User: The target is a DUF427 domain-containing protein from Rhodospirillales: MTDESHRAEISMAGEPYVAKVAGVTVARSDRAMVLEEVYGEKSYPPVIYFPREDVAAESLQPTDHHSHCPIKGDASYFTVKADGEALENAAWTYPQPLPQAAAVKGYVAFYPDKVIVERA
The starting antibody Fv is: VH: QVQLQQSGDDLVKPGASVKLSCKASGYRFEYSLMDWIKQRPGQGLEWIGRIYPYSRNTYYNEIFKGKATLTVDISSSTAYIQLSSLSSEDSAVYFCARLDLQPRSLNYWGQGTSVTVSS VL: DIQMTQSPASLSASVGETVTITCRTSGDISNLLAWYQQKQGKSPQLLVYNTNNLADGVPSRFSGSGSVTQYTLKISSLQPEDFGNYYCQHGSDFSFTFGGGTKVEIK

Structure prediction before any mutation:
Amino acid sequence: MTDESHRAEISMAGEPYVAKVAGVTVARSDRAMVLEEVYGEKSYPPVIYFPREDVAAESLQPTDHHSHCPIKGDASYFTVKADGEALENAAWTYPQPLPQAAAVKGYVAFYPDKVIVERA
Amino acid sequence: QVQLQQSGDDLVKPGASVKLSCKASGYRFEYSLMDWIKQRPGQGLEWIGRIYPYSRNTYYNEIFKGKATLTVDISSSTAYIQLSSLSSEDSAVYFCARLDLQPRSLNYWGQGTSVTVSS
Amino acid sequence: DIQMTQSPASLSASVGETVTITCRTSGDISNLLAWYQQKQGKSPQLLVYNTNNLADGVPSRFSGSGSVTQYTLKISSLQPEDFGNYYCQHGSDFSFTFGGGTKVEIK
């Protein structure tokens, strides 16, 4: 890959977002960020990042799972718990992101195919 | 539980087209990327392309442009691949596979559909 | 485009042996490498992602390692159900590329 063709583009969502598990709100924010991972003219679907303080702390259980992105850095993961449901490794955060992802340092993102993430 | 159920095997004539299906369950279909992979008999895996059901945006391996067309039907949680102008080189097993958002890996695969082009 | 060379193309081993499969890339893929197992007549199954993370349900006798341009899958104490084909795959760009595969056969 080339450095200029693989990048993270981050912007404010500009509207409120909510994350829900089994009908229970686990995050709600007016300050969510949208991260789009771009490869030249192509991009992956945008991902919604919630400020950590806008996520219900009791809903997040840290795990030993980790992953690496060459432009975002090392991700740490959480099991998401709500209403008797436990979705293993269904959320992640970048505690020490690389420069392109600095705007979402410590923010929490959820897998949209496991957690309902939508405008409030 | 995530499942990808593919349509049954096909025997087709050269020059025809075929449309294969991949029905998803156990997750929110429209918010997860779907990839298609080809495997000729006794050969390795070839990535065909990717579709994001929410936007219908498609991305193709260059060698499959003009050969494969990826589509979805959100209401039935089904992804499709249409293969056109079939020849013997298109005889293969075709897999659908869900692309994990983070990390980027193909973590669930359909059982595959065998297409045999007669001649 | 980052090319991948997977070796060996085939190997024979007895139950209980340790085997190693290697993938080399033409450029740095920043540890964004996965390994898949495919048994005869079945679909591929994810074994390892991000070089060294085991997928759910994968036995601990499988391990991945490597960095930059050289990556390795190790199968310790080979079991009868481990015979089959193995593929590496990089996801360091938008397009996916699979290695040529390694057939692991019973000796």
How does it sit?

Reply: All structures and binding outcomes here are computed predictions, not measurements. With each chain numbered sequentially, heavy CDR3 reaches a hydrophobic, largely aromatic target patch around Trp92 and Tyr111. Heavy Arg98 and Arg104 form salt bridges with target Asp113 and Glu37, while light Phe94 rests on the target loop spanning Tyr39 to Tyr44.

User: What happens if heavy Leu101 goes to Thr?

Reply: That replacement is predicted to be very harmful. Leucine packs against target Val47, Trp92, Tyr111 and Pro112, whereas threonine only grazes Tyr111. It is probably too short and polar for this patch.

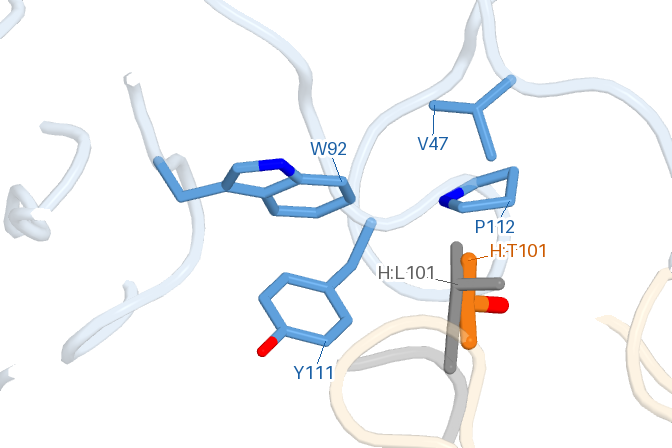
Heavy Leu101 to Thr near target Val47, Trp92, Tyr111 and Pro112, with the old side chain gray, the new orange and target residues blue. In every panel, a dashed line is a polar contact in that particular model; a bond that most other predictions lack is treated as absent in the text.

User: And heavy Leu101 to Ile, with light Asn31 to Gly and Ser92 to Tyr?

Reply: Together they are predicted to be helpful, giving a new best design so far. Isoleucine stays hydrophobic and keeps target Trp92, Tyr111 and Pro112, though not Val47. Light Tyr92 brushes target Asp3 and Tyr39, and light position 31 has no steady contact either way. No single replacement can take the credit.

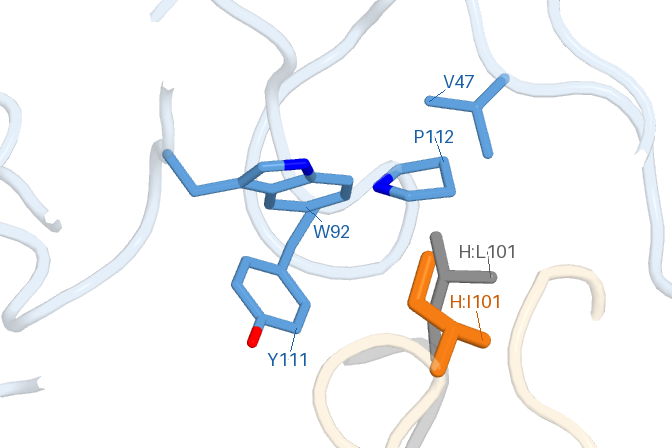
Heavy Leu101 to Ile near target Val47, Trp92, Tyr111 and Pro112.

User: From there, heavy Pro103 to Asp?

Reply: The prediction is that it is very harmful. Proline packs on target Ser67. Aspartate instead pairs with target Arg119 in a shifted pose, and heavy Gln102 loses its backbone hydrogen bond to target Tyr111. Proline's rigidity may hold the loop in shape.

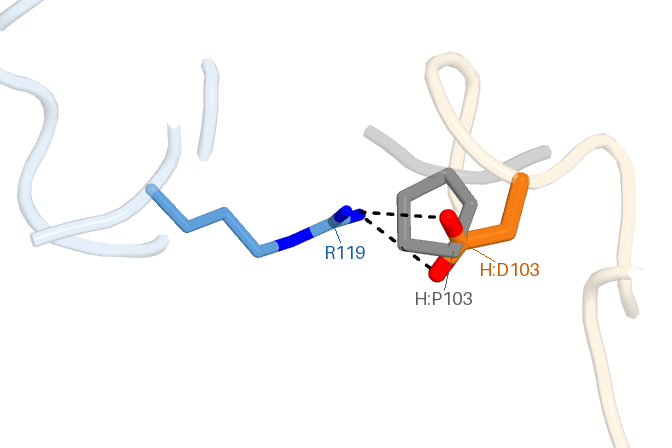
Heavy Pro103 to Asp near target Arg119, with the old binder laid onto the new pose.

User: What about heavy Ser32 to Asp and Arg104 to Val?

Reply: This pair is predicted to be strongly harmful. Valine gives up arginine's salt bridge to target Glu37 and its packing on Tyr44. The binder adopts a different pose, with position 32 leaving target Asp113 to sit near Arg119 and the like-charged Glu15. Either the lost bridge or an acid placed beside Asp113 could be responsible.

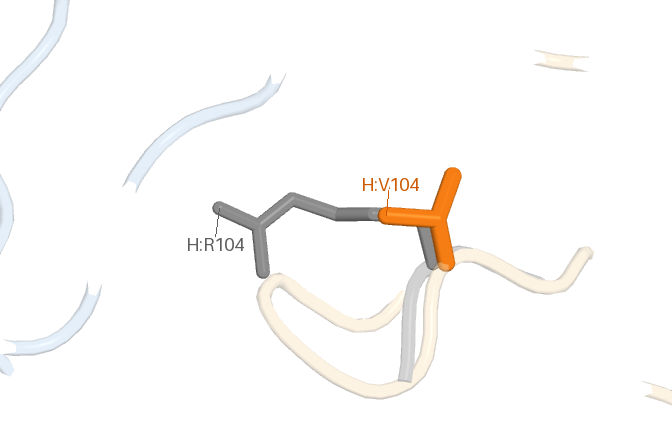
Heavy Arg104 to Val, with the old binder laid onto the new pose and no target residue close enough to draw.

User: Heavy Leu33 to Phe and Arg104 to His?

Reply: These are predicted to be helpful, and both carry forward. Histidine hydrogen-bonds to target Glu37 and packs on it and Tyr44, without arginine's positive charge near target Lys72, which may ease repulsion. Phe33 keeps target Pro45 but leaves Tyr44, which heavy Leu99 picks up as the pose shifts. Light Leu32 also gains target His6 and Ile71. The two replacements' effects cannot be separated.

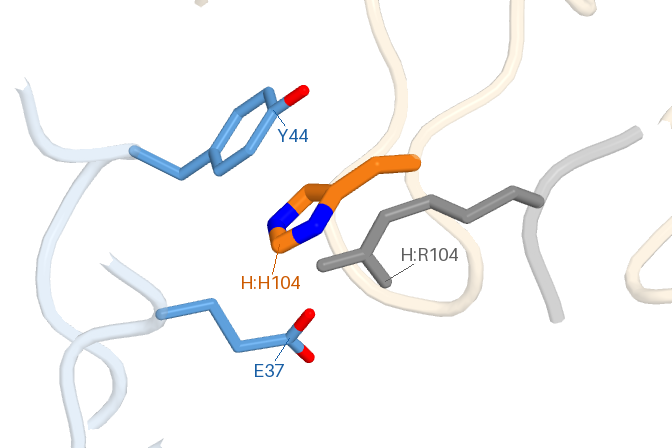
Heavy Arg104 to His near target Glu37 and Tyr44.

User: Suppose heavy His104 goes to Arg, light Ser30 to Tyr and light Phe94 to Ile.

Reply: Against the best design so far, that is predicted to be very harmful. Arginine restores the salt bridge to target Glu37, Tyr30 packs on target Asp3 and Pro70, and Ile94 keeps target Lys42, Ser43 and Tyr44. Light Leu32 loses target Ile71, but the contacts identify no clear culprit.

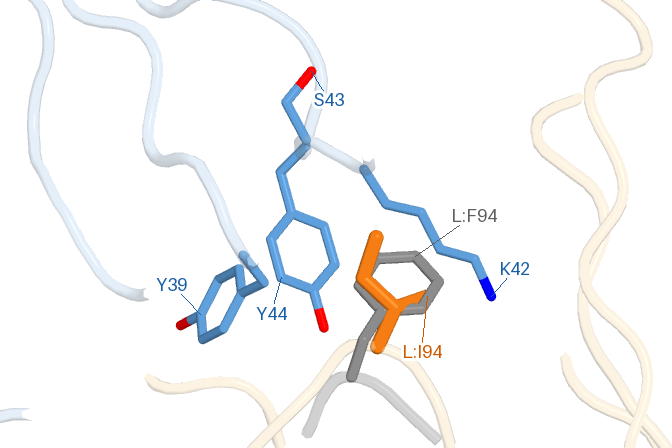
Light Phe94 to Ile near target Tyr39, Lys42, Ser43 and Tyr44, with the old binder laid onto the new pose.

User: How about heavy Gly26 to Pro and light Leu32 to Phe?

Reply: They are predicted to be harmless but no improvement, so neither is kept. Phenylalanine covers the same target His6, Pro70 and Ile71 as leucine, suggesting either hydrophobic side chain fits. Proline loses only glycine's faint touch on target Asp113.

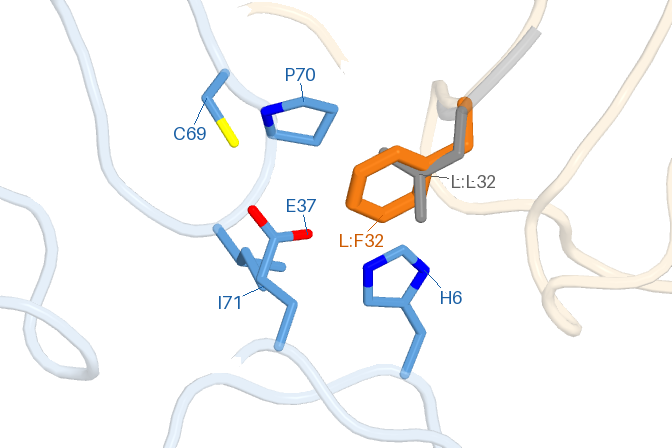
Light Leu32 to Phe near target His6, Pro70 and Ile71.

User: Heavy Gln102 to Trp with light Phe94 to His?

Reply: This trial is predicted to be severely harmful, and no reliable binding arrangement emerges. Glutamine's amide hydrogen-bonds to target Lys72, Tyr77 and Tyr94, a network bulky tryptophan is unlikely to reproduce. Histidine also puts a smaller, more polar ring where phenylalanine meets target Lys42 to Tyr44, so either could contribute.

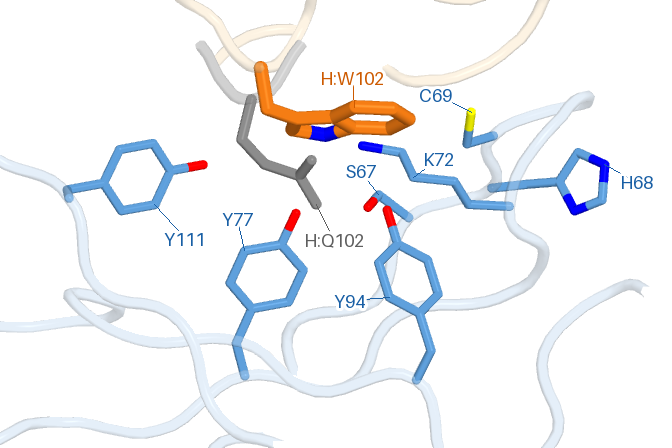
Heavy Gln102 to Trp near target Lys72, Tyr77, Tyr94 and Tyr111, with the variant laid onto the earlier design's pose.

User: And light Ser95 to Arg?

Reply: It is predicted to be very harmful. Neither side chain contacts the target steadily, so direct contacts don't explain this. Arginine might disturb light CDR3 or be repelled by nearby target Lys42.

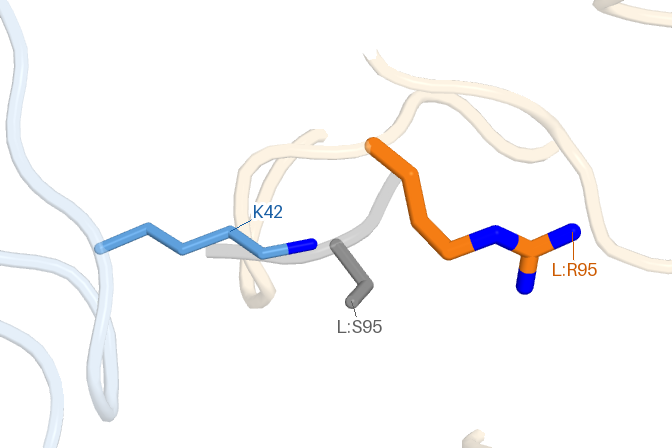
Light Ser95 to Arg near target Lys42.

User: What of heavy His104 to Arg, with light Tyr92 to Asp and Phe94 to Leu?

Reply: A strongly harmful effect is predicted. In the best design so far, light Tyr92 packs on target His6 and Tyr39 and hydrogen-bonds with His6. Aspartate keeps only Tyr39. Leu94 retains phenylalanine's partners and Arg104 bridges to target Glu37, so losing His6 is one plausible cause, though not an isolated one.

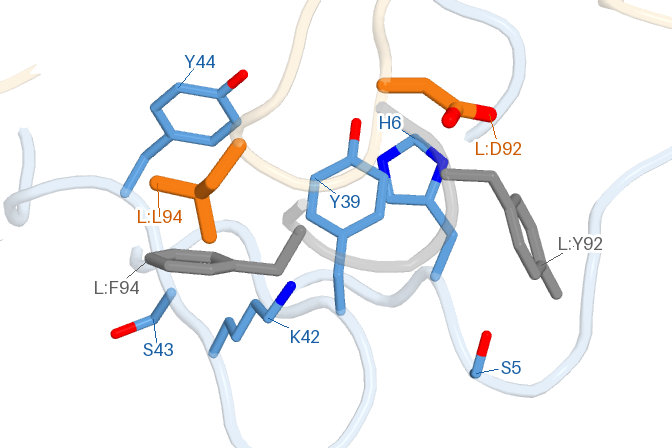
Light Phe94 to Leu and Tyr92 to Asp near target His6, Tyr39, Lys42 and Tyr44.

User: Heavy Tyr31 to Leu and light Tyr92 to Asn?

Reply: The pair is predicted to be harmful. Heavy position 31 merely trades one faint contact, target Pro45, for another, Pro112. Asparagine only skims target His6 and Tyr39 and loses the hydrogen bonds, again suggesting that tyrosine's large ring suits this spot.

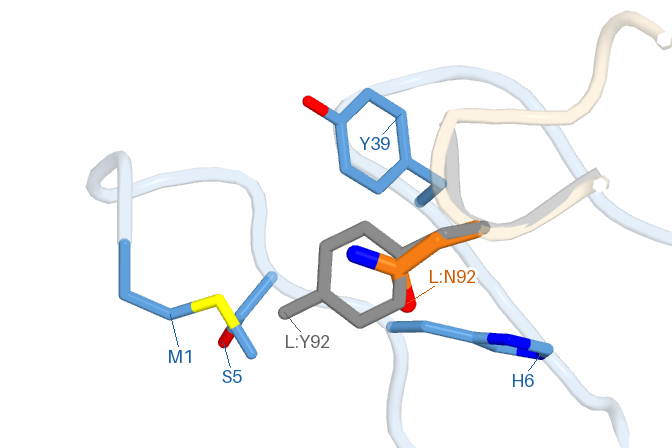
Light Tyr92 to Asn near target Ser5, His6 and Tyr39.

User: What does light Phe94 to Tyr do?

Reply: That one added hydroxyl is predicted to be very harmful. Tyrosine keeps target Lys42, Ser43 and Tyr44 and adds Tyr39, but the pose shifts, and light Leu32 and Asn50 lose target Ile71 and Pro70, respectively. The site seems sensitive to side-chain shape.

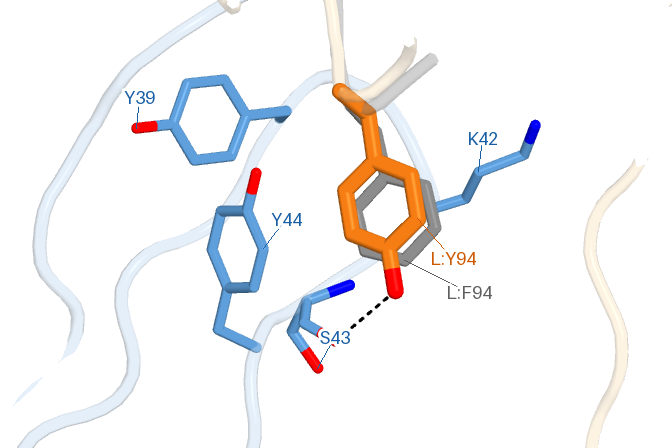
Light Phe94 to Tyr near target Tyr39, Lys42, Ser43 and Tyr44.

User: Heavy Asp100 to Trp?

Reply: This is predicted to be highly harmful. Tryptophan packs on target Tyr111, which aspartate only grazes, but heavy Ile101 loses target Trp92 and Pro112, and heavy His104 stops packing on target Glu37. The extra bulk may unseat its neighbors.

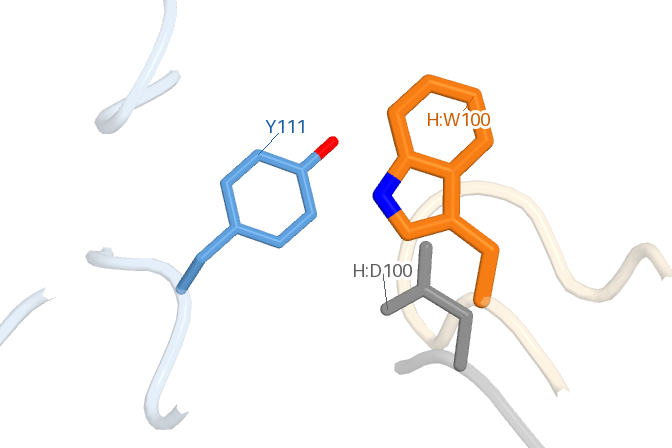
Heavy Asp100 to Trp near target Tyr111.

User: And heavy Phe33 to Tyr, with light Ser30 to Ala and Tyr49 to Asn?

Reply: The combination is predicted to be harmful. Tyr33 adds target Tyr44 to Pro45, and light position 30 stays marginal. The shorter Asn49 loses tyrosine's packing on target Ser67, a possible cause that this trial cannot isolate.

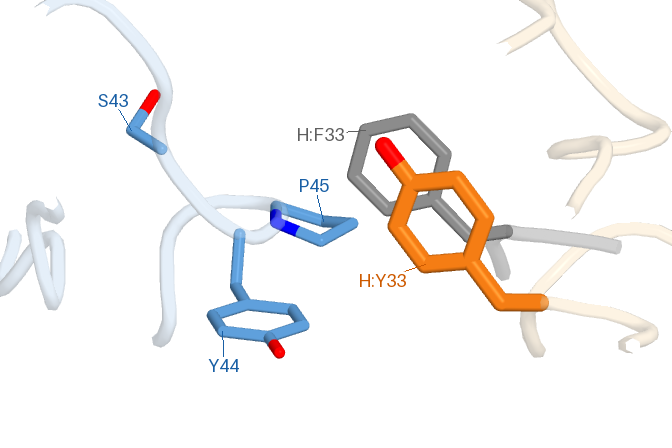
Heavy Phe33 to Tyr near target Ser43, Tyr44 and Pro45.

User: Heavy Phe33 to Glu?

Reply: Glutamate is predicted to be helpful and joins the best design so far. It packs on target Pro45 as phenylalanine does, so a ring seems unnecessary. Elsewhere, heavy Gln102 gains packing on target Tyr77, and light Asp93 a backbone hydrogen bond to target Lys42. With other contacts lost and no new salt bridge, the reason for the gain is unclear.

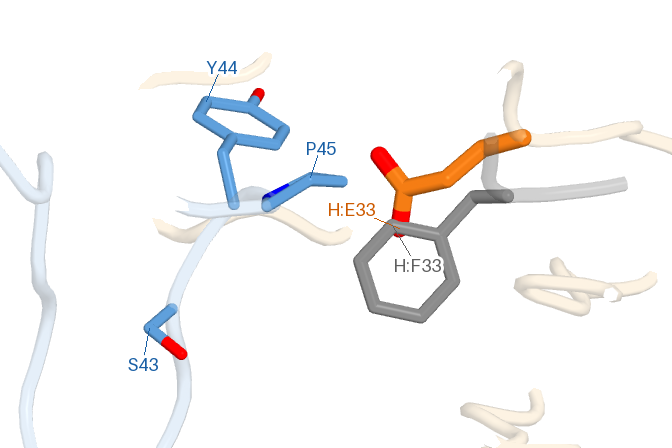
Heavy Phe33 to Glu near target Ser43, Tyr44 and Pro45.

User: Then heavy His104 to Lys and light Phe94 to Ile?

Reply: These are predicted to be very harmful. The pose shifts, with lysine reaching target Glu36 and Ser43 instead of histidine's Glu37 and Tyr44. Phenylalanine by now touches target His6, Glu37 to Tyr39 and Lys42 to Tyr44, while isoleucine meets only Val38 and Glu41. Both replacements give up Tyr44, and either may matter.

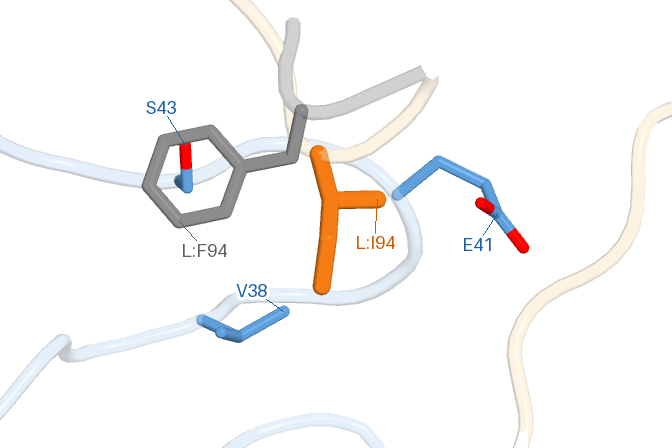
Light Phe94 to Ile near target Val38, Glu41 and Ser43, with the old binder laid onto the new pose.

User: Which design is best overall?

Reply: The one carrying heavy Glu33, Ile101 and His104 with light Gly31 and Tyr92: VH: QVQLQQSGDDLVKPGASVKLSCKASGYRFEYSEMDWIKQRPGQGLEWIGRIYPYSRNTYYNEIFKGKATLTVDISSSTAYIQLSSLSSEDSAVYFCARLDIQPHSLNYWGQGTSVTVSS VL: DIQMTQSPASLSASVGETVTITCRTSGDISGLLAWYQQKQGKSPQLLVYNTNNLADGVPSRFSGSGSVTQYTLKISSLQPEDFGNYYCQHGYDFSFTFGGGTKVEIK
It is predicted to be far better than the start, with a confidently modelled interface.

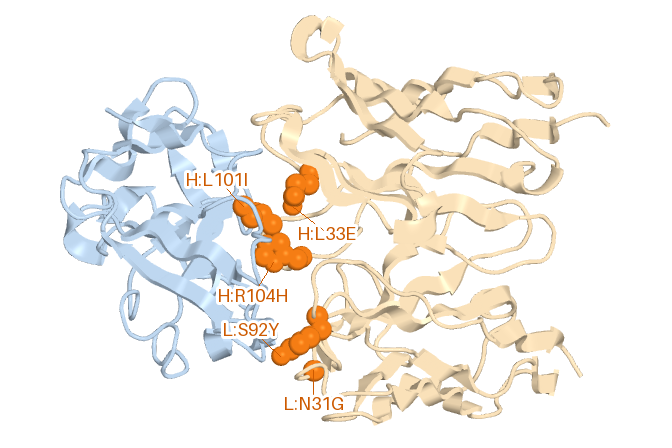
The final complex, with the target pale blue, the binder pale orange and side chains differing from the start as orange spheres.

User: So what does this target want?

Reply: On the heavy chain, the predictions favor a sizeable hydrophobic side chain at 101 against target Tyr111 and Pro112, glutamine at 102 bonding to target Lys72, Tyr77 and Tyr94, and proline at 103. They favor histidine at 104 beside target Glu37 and Tyr44, and glutamate at 33 by target Pro45. Heavy Arg28 and Arg98, never varied, engage target Asp113.

On the light chain, they favor phenylalanine at 94 against the loop around target Tyr44, tyrosine at 92 by target His6 and Tyr39, and leucine or phenylalanine at 32 over target Pro70 and Ile71. The evidence for heavy 102 and 104 and light 32 and 92 comes only from combined replacements.

They argue against Thr at heavy 101, Trp at heavy 100, Asp at heavy 103, Arg at light 95 and even Tyr at light 94. A new salt bridge or extra packing is no guarantee of better predicted binding, especially when established contacts are displaced.